# An antibody Fv against a DUF7480 protein

## The starting design and its pose

The starting design was an antibody Fv set against the strands and an adjoining loop of a DUF7480 domain-containing protein from Enterobacterales. Every structure and outcome here was a computed view of the interface, not a laboratory measurement.

Target: MRKYLLAAAVFLLAGCPGPGDRMVPRQSADVVTKGHSVCVVSPLGSEERITAVQINEEQGNALHKTFDDAPVYVARGDCLPVFGFTFSPGKKYSVAYDVKSDSYSSHLVTTEFSTAENASGVISIQPLN

Starting design: VH: QVQLVQSGAEVKKPGSSVKVSCKASGYTFTSYAIEWVRQAPGQGLEWMGIIIVFNGNTDYNQRFKGRVTITADESTSTAYMELSSLRSEDTAVYYCARFSFMFHYRIDLWGQGTLVTVSS VL: DIVMTQTPLSLSVTPGQPASISCRSSQSLLDNDGYTYFHWYLQKPGQSPQLLIYEAHRRFSGVPDRFSGSGSGTDFTLKISRVEAEDVGVYYCMQLERKPFTFGQGTKLEIK

Backbone model:
């Protein structure tokens, strides 16, 4: 059975390529507020870097950037960059980052959330599901 | 109007190649993937491959063994499927389809189909 | 590859009567994320396929509530509580758990 090799355990952390492989491998990210801003919390390991981002507002603005020539490293727990995208209250968002590593196959870091405005007029976040 | 509009029917000789286009409109092209599925006359559906538009990542059904290439052009909101080394068995209707990968993995929109006939 | 097996391959139904179509996968379609990547499509005569049911039981937008899906793991069922003339066509199940994505052979529904 192909899953019994110790080397396969390393590939399972990154989503292994091969026949019968799962759909696009993905990892959920937490989203929080920091100050008055939306923060997508980096789950990245030390050798992982983002090379693309897609942000969609339901029935609204979108951002898409690729930066394969200038990959971005973000320590676990820090905010992933949103490249100037502005989040509004009362909207639904999806965010995806393409994550690469030298050691294993790429995967996506994704999050889905909605926004609201608290009593102070500050954006607040509700995870979707 | 949210739609996928494909290029017209083609008649090809064995050994040649065909490139079918799929133009998206009415939605944010980079937010979805595009899959290709074919249907031989009187038969069922066969998945060919996928492209994740925003990062360009592709994957293919190995049954086609490198004969299929899927690309996307963000500037024209158009996906392409090229099938090379055509055989008579490749006679089929070829569909592009929109795949949602961020919410509830599913194909939720199909093109009208493109008949490709391979005959000598 | 995951093999999807539909039964029956053909059925003829009197208008107003129920219909039931089964699909069995060769492997479990329950993902580690808790979702089941199994869907039902209808291809009406001369048309492209259209999504009916996603994630085994969820009706897609605009699909009448006479269509319902059930099942888990490897065994799935599509039911039409009262068949109408517009329901004729070929029904396909599909899995999206593992590449290559695969379809059942199709079930042709006709009105008798």
């Amino acid at each position: 059975m192909r899953k019994y090799l110790l080397a396969a355990a390393v590939f399972l952390l990154a989503g292994c390529p091969g026949p019968g492989d799962r759909m696009v491998p993905r990892q959920s990210a937490d989203v929080v507020t920091k100050g008055h801003s939306v923060c997508v919390v980096s789950p990245l390991g030390s050798e992982e870097r983002i090379t693309a981002v897609q942000i969609n507002e339901e029935q609204g603005n979108a951002l898409h950037k690729t930066f394969d020539d200038a990959p971005v490293y973000v320590a676990r727990g820090d905010c992933l960059p949103v490249f100037g995208f502005t989040f509004s209250p009362g909207k639904k968002y999806s965010v995806a980052y393409d994550v690469k590593s030298d050691s294993y196959s790429s995967h996506l870091v994704t999050t889905e959330f909605s926004t609201a405005e608290n009593a102070s007029g500050v954006i607040s976040i509700q995870p979707l599901n | 109007q949210v739609q996928l509009v494909q290029s017209g029917a083609e008649v090809k000789k064995p050994g040649s190649s065909v490139k079918v286009s799929c133009k998206a409109s009415g939605y944010t092209f980079t937010s979805y993937a595009i899959e290709w599925v074919r249907q031989a006359p009187g038969q069922g559906l066969e998945w060919m491959g996928i492209i994740i538009v925003f990062n360009g990542n592709t994957d293919y059904n190995q049954r086609f063994k490198g004969r299929v290439t899927i690309t996307a052009d963000e500037s024209t909101s158009t996906a392409y499927m090229e099938l090379s080394s055509l055989r008579s068995e490749d006679t089929a209707v070829y569909y592009c389809a929109r795949f949602s990968f961020m919410f509830h993995y599913r194909i939720d929109l199909w093109g009208q189909g493109t008949l490709v006939t391979v005959s000598s | 590859d995951i093999v999807m097996t539909q039964t029956p391959l053909s059925l003829s139904v009197t208008p107003g009567q129920p219909a039931s179509i089964s699909c069995r996968s060769s492997q479990s379609l329950l993902d580690n994320d808790g979702y089941t990547y199994f869907h039902w499509y209808l291809q009406k005569p001369g048309q492209s396929p259209q999504l009916l049911i996603y994630e085994a039981h969820r009706r897609f937008s605009g699909v009448p509530d006479r269509f319902s899906g059930s099942g888990s793991g490897t065994d799935f069922t599509l039911k039409i509580s009262r068949v109408e003339a517009e329901d004729v066509g070929v029904y396909y199940c599909m899995q999206l758990e593992r590449k290559p994505f695969t379809f059942g052979q199709g079930t042709k529904l006709e009105i008798k």

H: and L: mark the binder's heavy and light chains, each numbered sequentially; unprefixed residues are the target's.

H:F54 lay across the strands around A52, A96 and L108. In CDR-H3, H:F101 packed against L108, H:M102 against S94 and A96, and H:F103 against E112, while H:Y105 hydrogen-bonded to R26 and the V24 backbone. The light chain met D21, R22 and M23.

## The light-chain loops and H:F101

With the starting design as the baseline, H:E35F plus L:D33Y kept predicted affinity about level. Heavy position 35 made no steady contact either way. The new tyrosine reached P25, R26, Q27 and H107, but the pose shifted and contacts with Q54, V24 and A52 were lost, perhaps cancelling the benefit. Neither edit was kept.

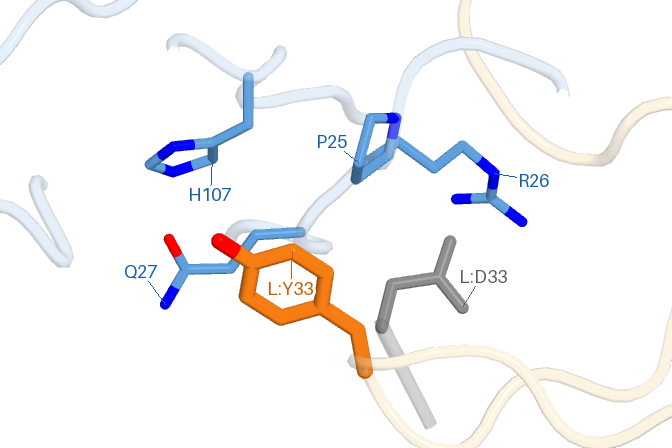
L:D33Y beside P25, R26, Q27 and H107, with the old binder laid onto the new pose (old side chain gray, new orange, target blue). The close-ups each come from a single predicted structure, whose polar contacts are dashed; a bond that most other predictions lack is treated as absent in the text.

H:F101I with L:Y37M made for a far worse predicted binder. The phenylalanine had rested on L108, its backbone bonded to R26, which the tyrosine only grazed. The mutant had no reliable pose to show which edit mattered.

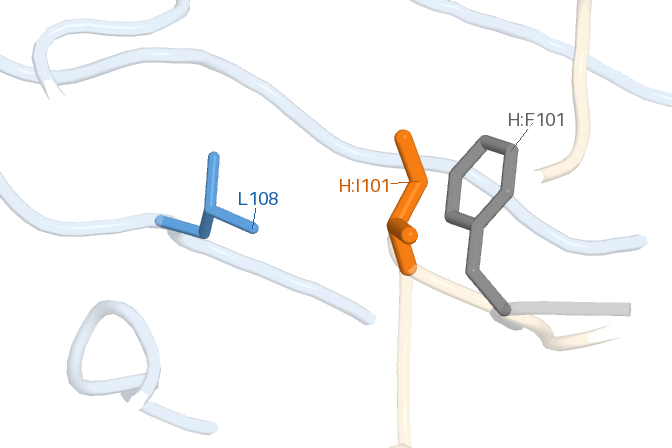
H:F101I near L108.

With L:Y35N and L:R98Q engineered in, the target was predicted to find the binder a tighter partner. Light position 35 still made no steady contact. L:R98 had brushed D21 and R22, whereas glutamine brushed only D21, and H:F101 gained packing against V24. Removing a positive charge near R22 may have helped, though neither edit was tested alone. This mutant became the running best.

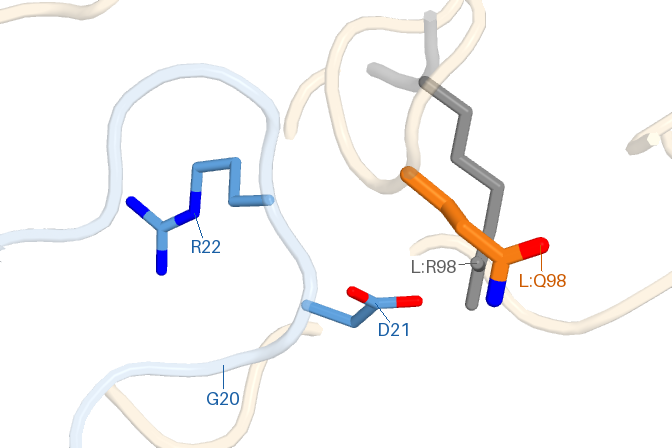
L:R98Q near G20, D21 and R22.

According to the prediction, the H:F101R and L:D31H mutant bound worse than the running best. Arginine formed a salt bridge with D98 but gave up V24 and the backbone bond to R26. Histidine traded the R22 salt bridge for M23 and P25. The pose shifted, and the new contacts apparently did not repay the losses.

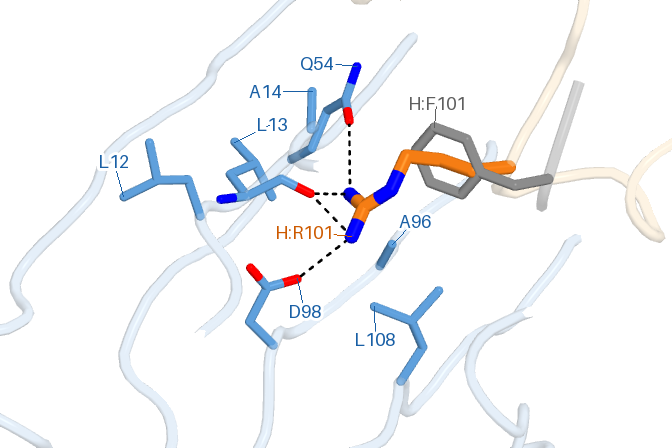
H:F101R near Q54, A96, D98 and L108.

H:F101E with L:Y37E left the design a far weaker binder in the model, with no dependable pose. H:F101 had touched the nonpolar V24 and L108, and L:Y37 had hydrogen-bonded to R22. Burying a carboxylate between valine and leucine would plausibly be costly.

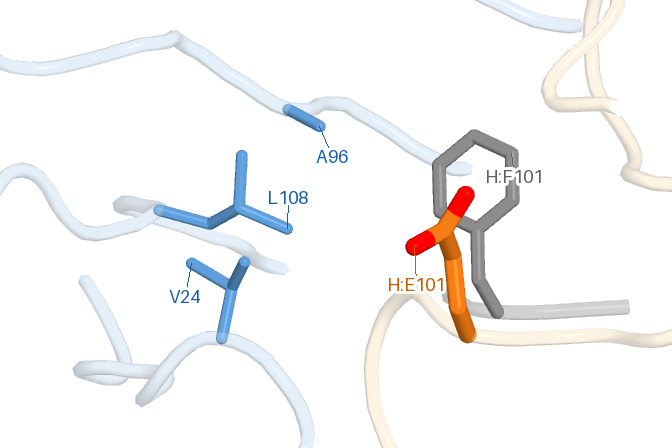
H:F101E near V24, A96 and L108.

## The heavy-chain loops and their light-chain neighbours

The computed binding call for H:N57S with L:K99L was a large loss. H:N57 had only skimmed D98, K100 and S106, while L:K99 had packed against D21 and M23. Lysine may suit the acidic D21 better than leucine does, but the mutant could not be placed reliably.

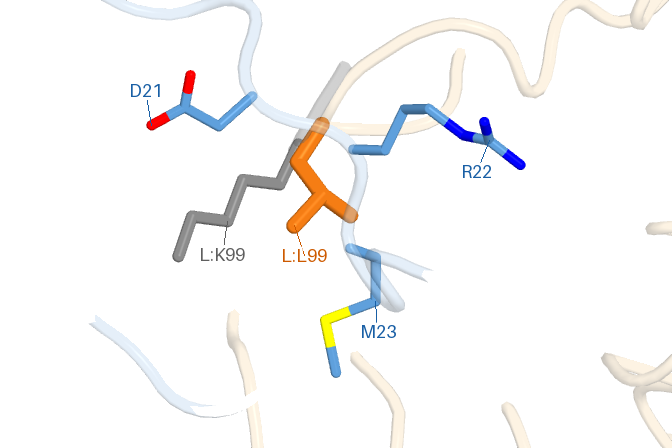
L:K99L near D21, R22 and M23.

Relative to the running best, H:S31G plus H:F103I sharply lowered predicted affinity. The serine had hydrogen-bonded to Q54 and touched N56; the phenylalanine had lain against E112 and N129. Losing either the hydroxyl or the flat ring could explain the unsettled pose.

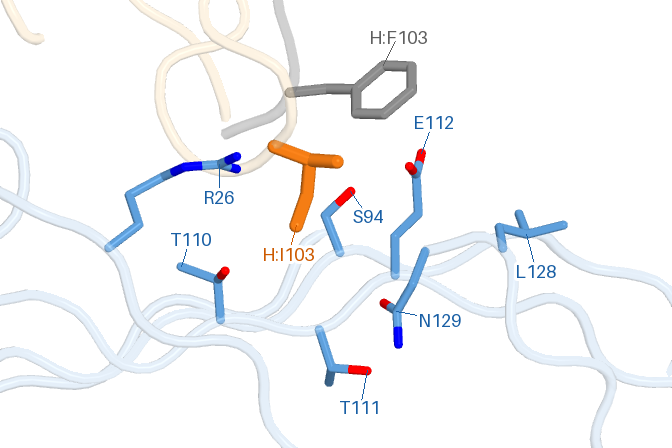
H:F103I near R26, E112, L128 and N129.

H:M102Y with L:Y37Q made for a much worse modelled binder. Methionine had fitted against Q54, S94, V95 and A96, where a tyrosine hydroxyl might be hard to accommodate. Disrupting the bond from L:Y37 to R22 was another possible cause, and no trustworthy pose separated the two.

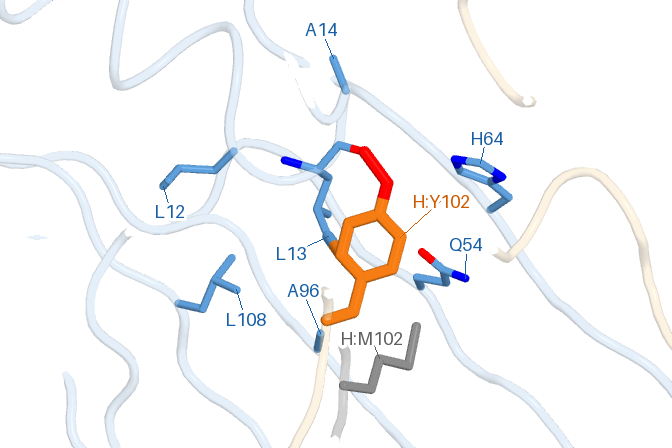
H:M102Y near Q54, H64, A96 and L108.

Given H:Y105L and L:D33N, the target was expected to find the binder a far looser partner. In a different pose, leucine touched M23 and R26 but lacked tyrosine's hydrogen bond to the V24 backbone. Asparagine exchanged a salt bridge with R22 for a bond to the R26 backbone. Both lost links may have helped orient the binder.

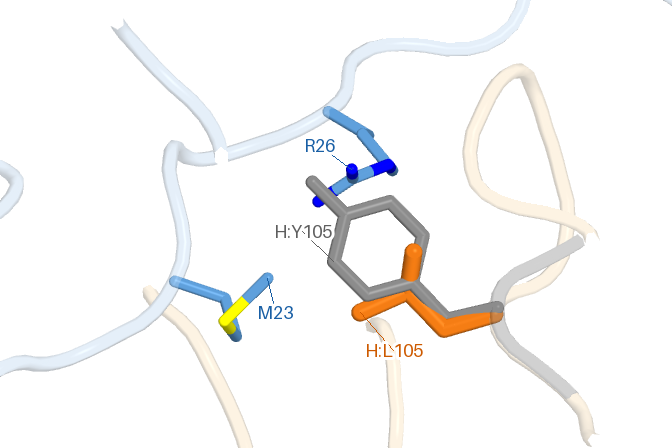
H:Y105L beside M23 and R26, with the old binder laid onto the new pose.

The H:N57Q and H:F103Y mutant was predicted to bind far worse than the running best. Glutamine merely brushed S106. H:F103 had packed against E112 and N129 with its backbone bonded to R26, but tyrosine only grazed R26 and E112. The pose shifted, shedding contacts with M23 and V53, which suggested little room for one or both larger side chains.

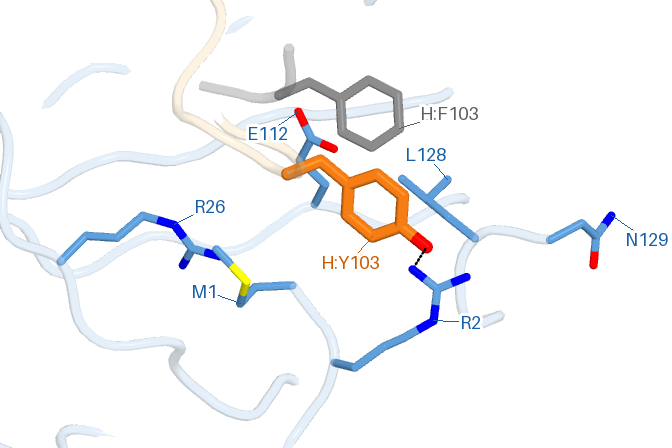
H:F103Y near R26, E112, L128 and N129.

H:S31N with H:Y105F left a much weaker predicted binder and no credible pose. Phenylalanine lacks the hydroxyl that had bonded to the V24 backbone, as did the earlier leucine. Asparagine could also have disturbed the serine's bond to Q54.

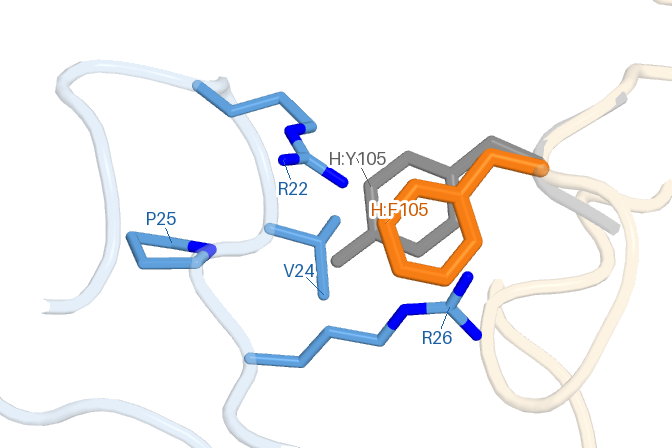
H:Y105F near R22, V24, P25 and R26, with the mutant laid onto the earlier pose.

For H:N57S with L:K99R, the computed call was a large loss. The pose was uncertain although arginine preserved the charge beside D21. Either lysine's particular fit against D21 and M23 mattered, or H:N57 contributed more than its faint contacts implied.

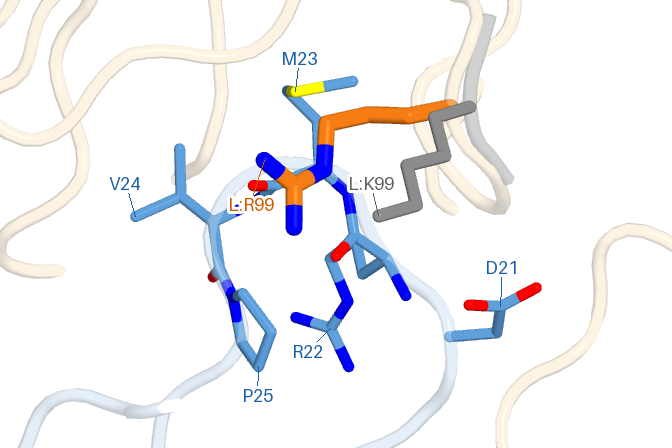
L:K99R near D21, R22 and M23, with the mutant laid onto the earlier pose.

Against the running best, H:N55S plus L:K99L greatly lowered predicted affinity. Serine still touched D98 but lost the hydrogen bond. Leucine moved from D21 and M23 to V24, and the shifted pose broke both the L:D31 salt bridge to R22 and H:W47's contact with M23. This suggested that L:K99 helped hold that edge in register.

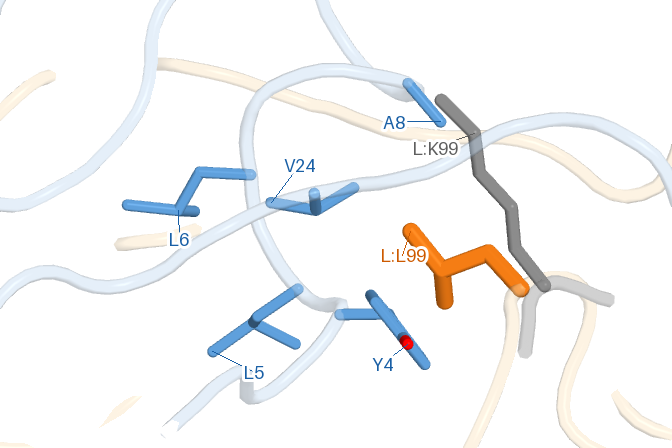
L:K99L near Y4, L5, L6, A8 and V24, with the old binder laid onto the new pose.

H:F99L with H:H104Y made for a far worse predicted binder. H:F99 had packed against V24, which a smaller leucine might not reach, while H:H104 had scarcely met R26. Without a firm pose, the cause stayed open.

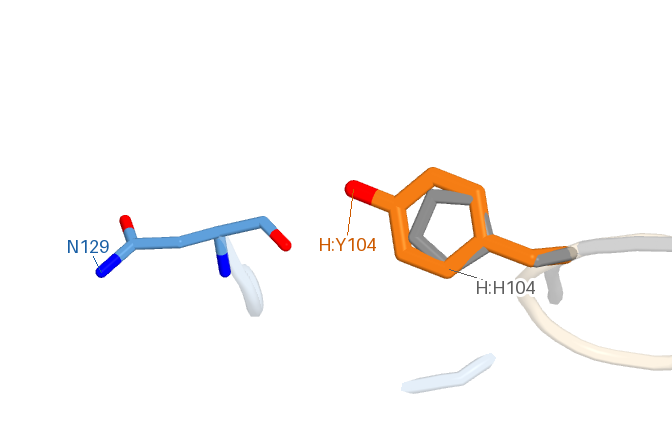
H:H104Y near N129, with the mutant laid onto the earlier pose.

With H:N55S and H:M102F built in, the target was predicted to find the binder a far tighter partner. Serine again touched D98 without hydrogen-bonding. Phenylalanine kept S94, V95 and A96, gave up Q54 and the backbone bond to R26, and reached T110 and E112. The H:F103 backbone gained a bond to E112, although some contacts with N56, H64 and V24 disappeared. Broader packing across the strands was a plausible cause, but H:M102F was never tested alone. Both edits were kept.

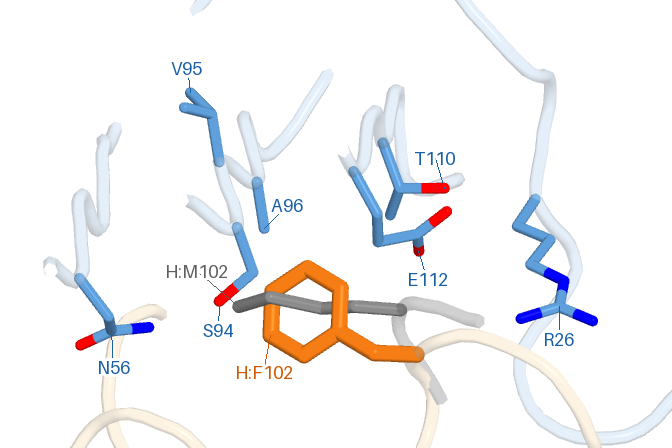
H:M102F near S94, V95, A96, T110 and E112.

## The whole interface

The best design carried L:Y35N, L:R98Q, H:N55S and H:M102F. It had a confidently modelled interface and was predicted to bind far better than the start.

Final design: VH: QVQLVQSGAEVKKPGSSVKVSCKASGYTFTSYAIEWVRQAPGQGLEWMGIIIVFSGNTDYNQRFKGRVTITADESTSTAYMELSSLRSEDTAVYYCARFSFFFHYRIDLWGQGTLVTVSS VL: DIVMTQTPLSLSVTPGQPASISCRSSQSLLDNDGNTYFHWYLQKPGQSPQLLIYEAHRRFSGVPDRFSGSGSGTDFTLKISRVEAEDVGVYYCMQLEQKPFTFGQGTKLEIK

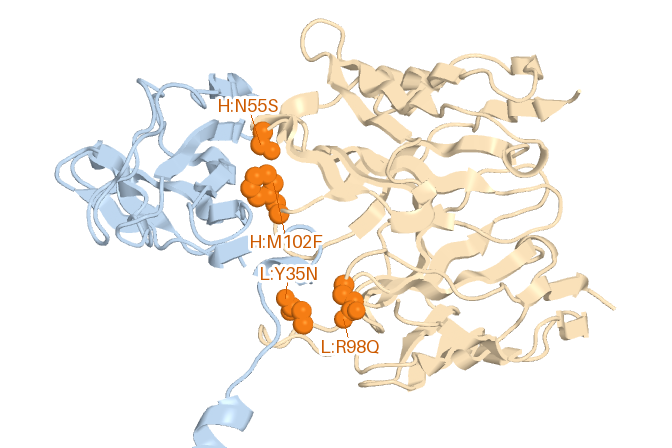
The final complex, target pale blue and binder pale orange, with side chains changed from the start as orange spheres.

Because edits came in pairs, preferences at single positions remained inferences. The predictions favored phenylalanines across the target's strands: H:F54 around A96, H:F101 on L108, H:F102 over S94 to A96 and T110, and H:F103 against E112. Polar side chains bordered them, with H:T30 bonding to Q54, H:S31 to N56, and H:N57 to D98, K100 and S106.

Along the stretch from G20 to R26, they favored the H:F99 ring and H:Y105 hydroxyl at V24, lysine at L:K99, and acidic L:D31 and L:D33 facing R22, with neutral L:Q98 nearby. They disfavored mutants that replaced H:F101, H:F103, H:Y105, H:S31, H:N57, L:Y37 or L:K99, even where the substitution looked conservative.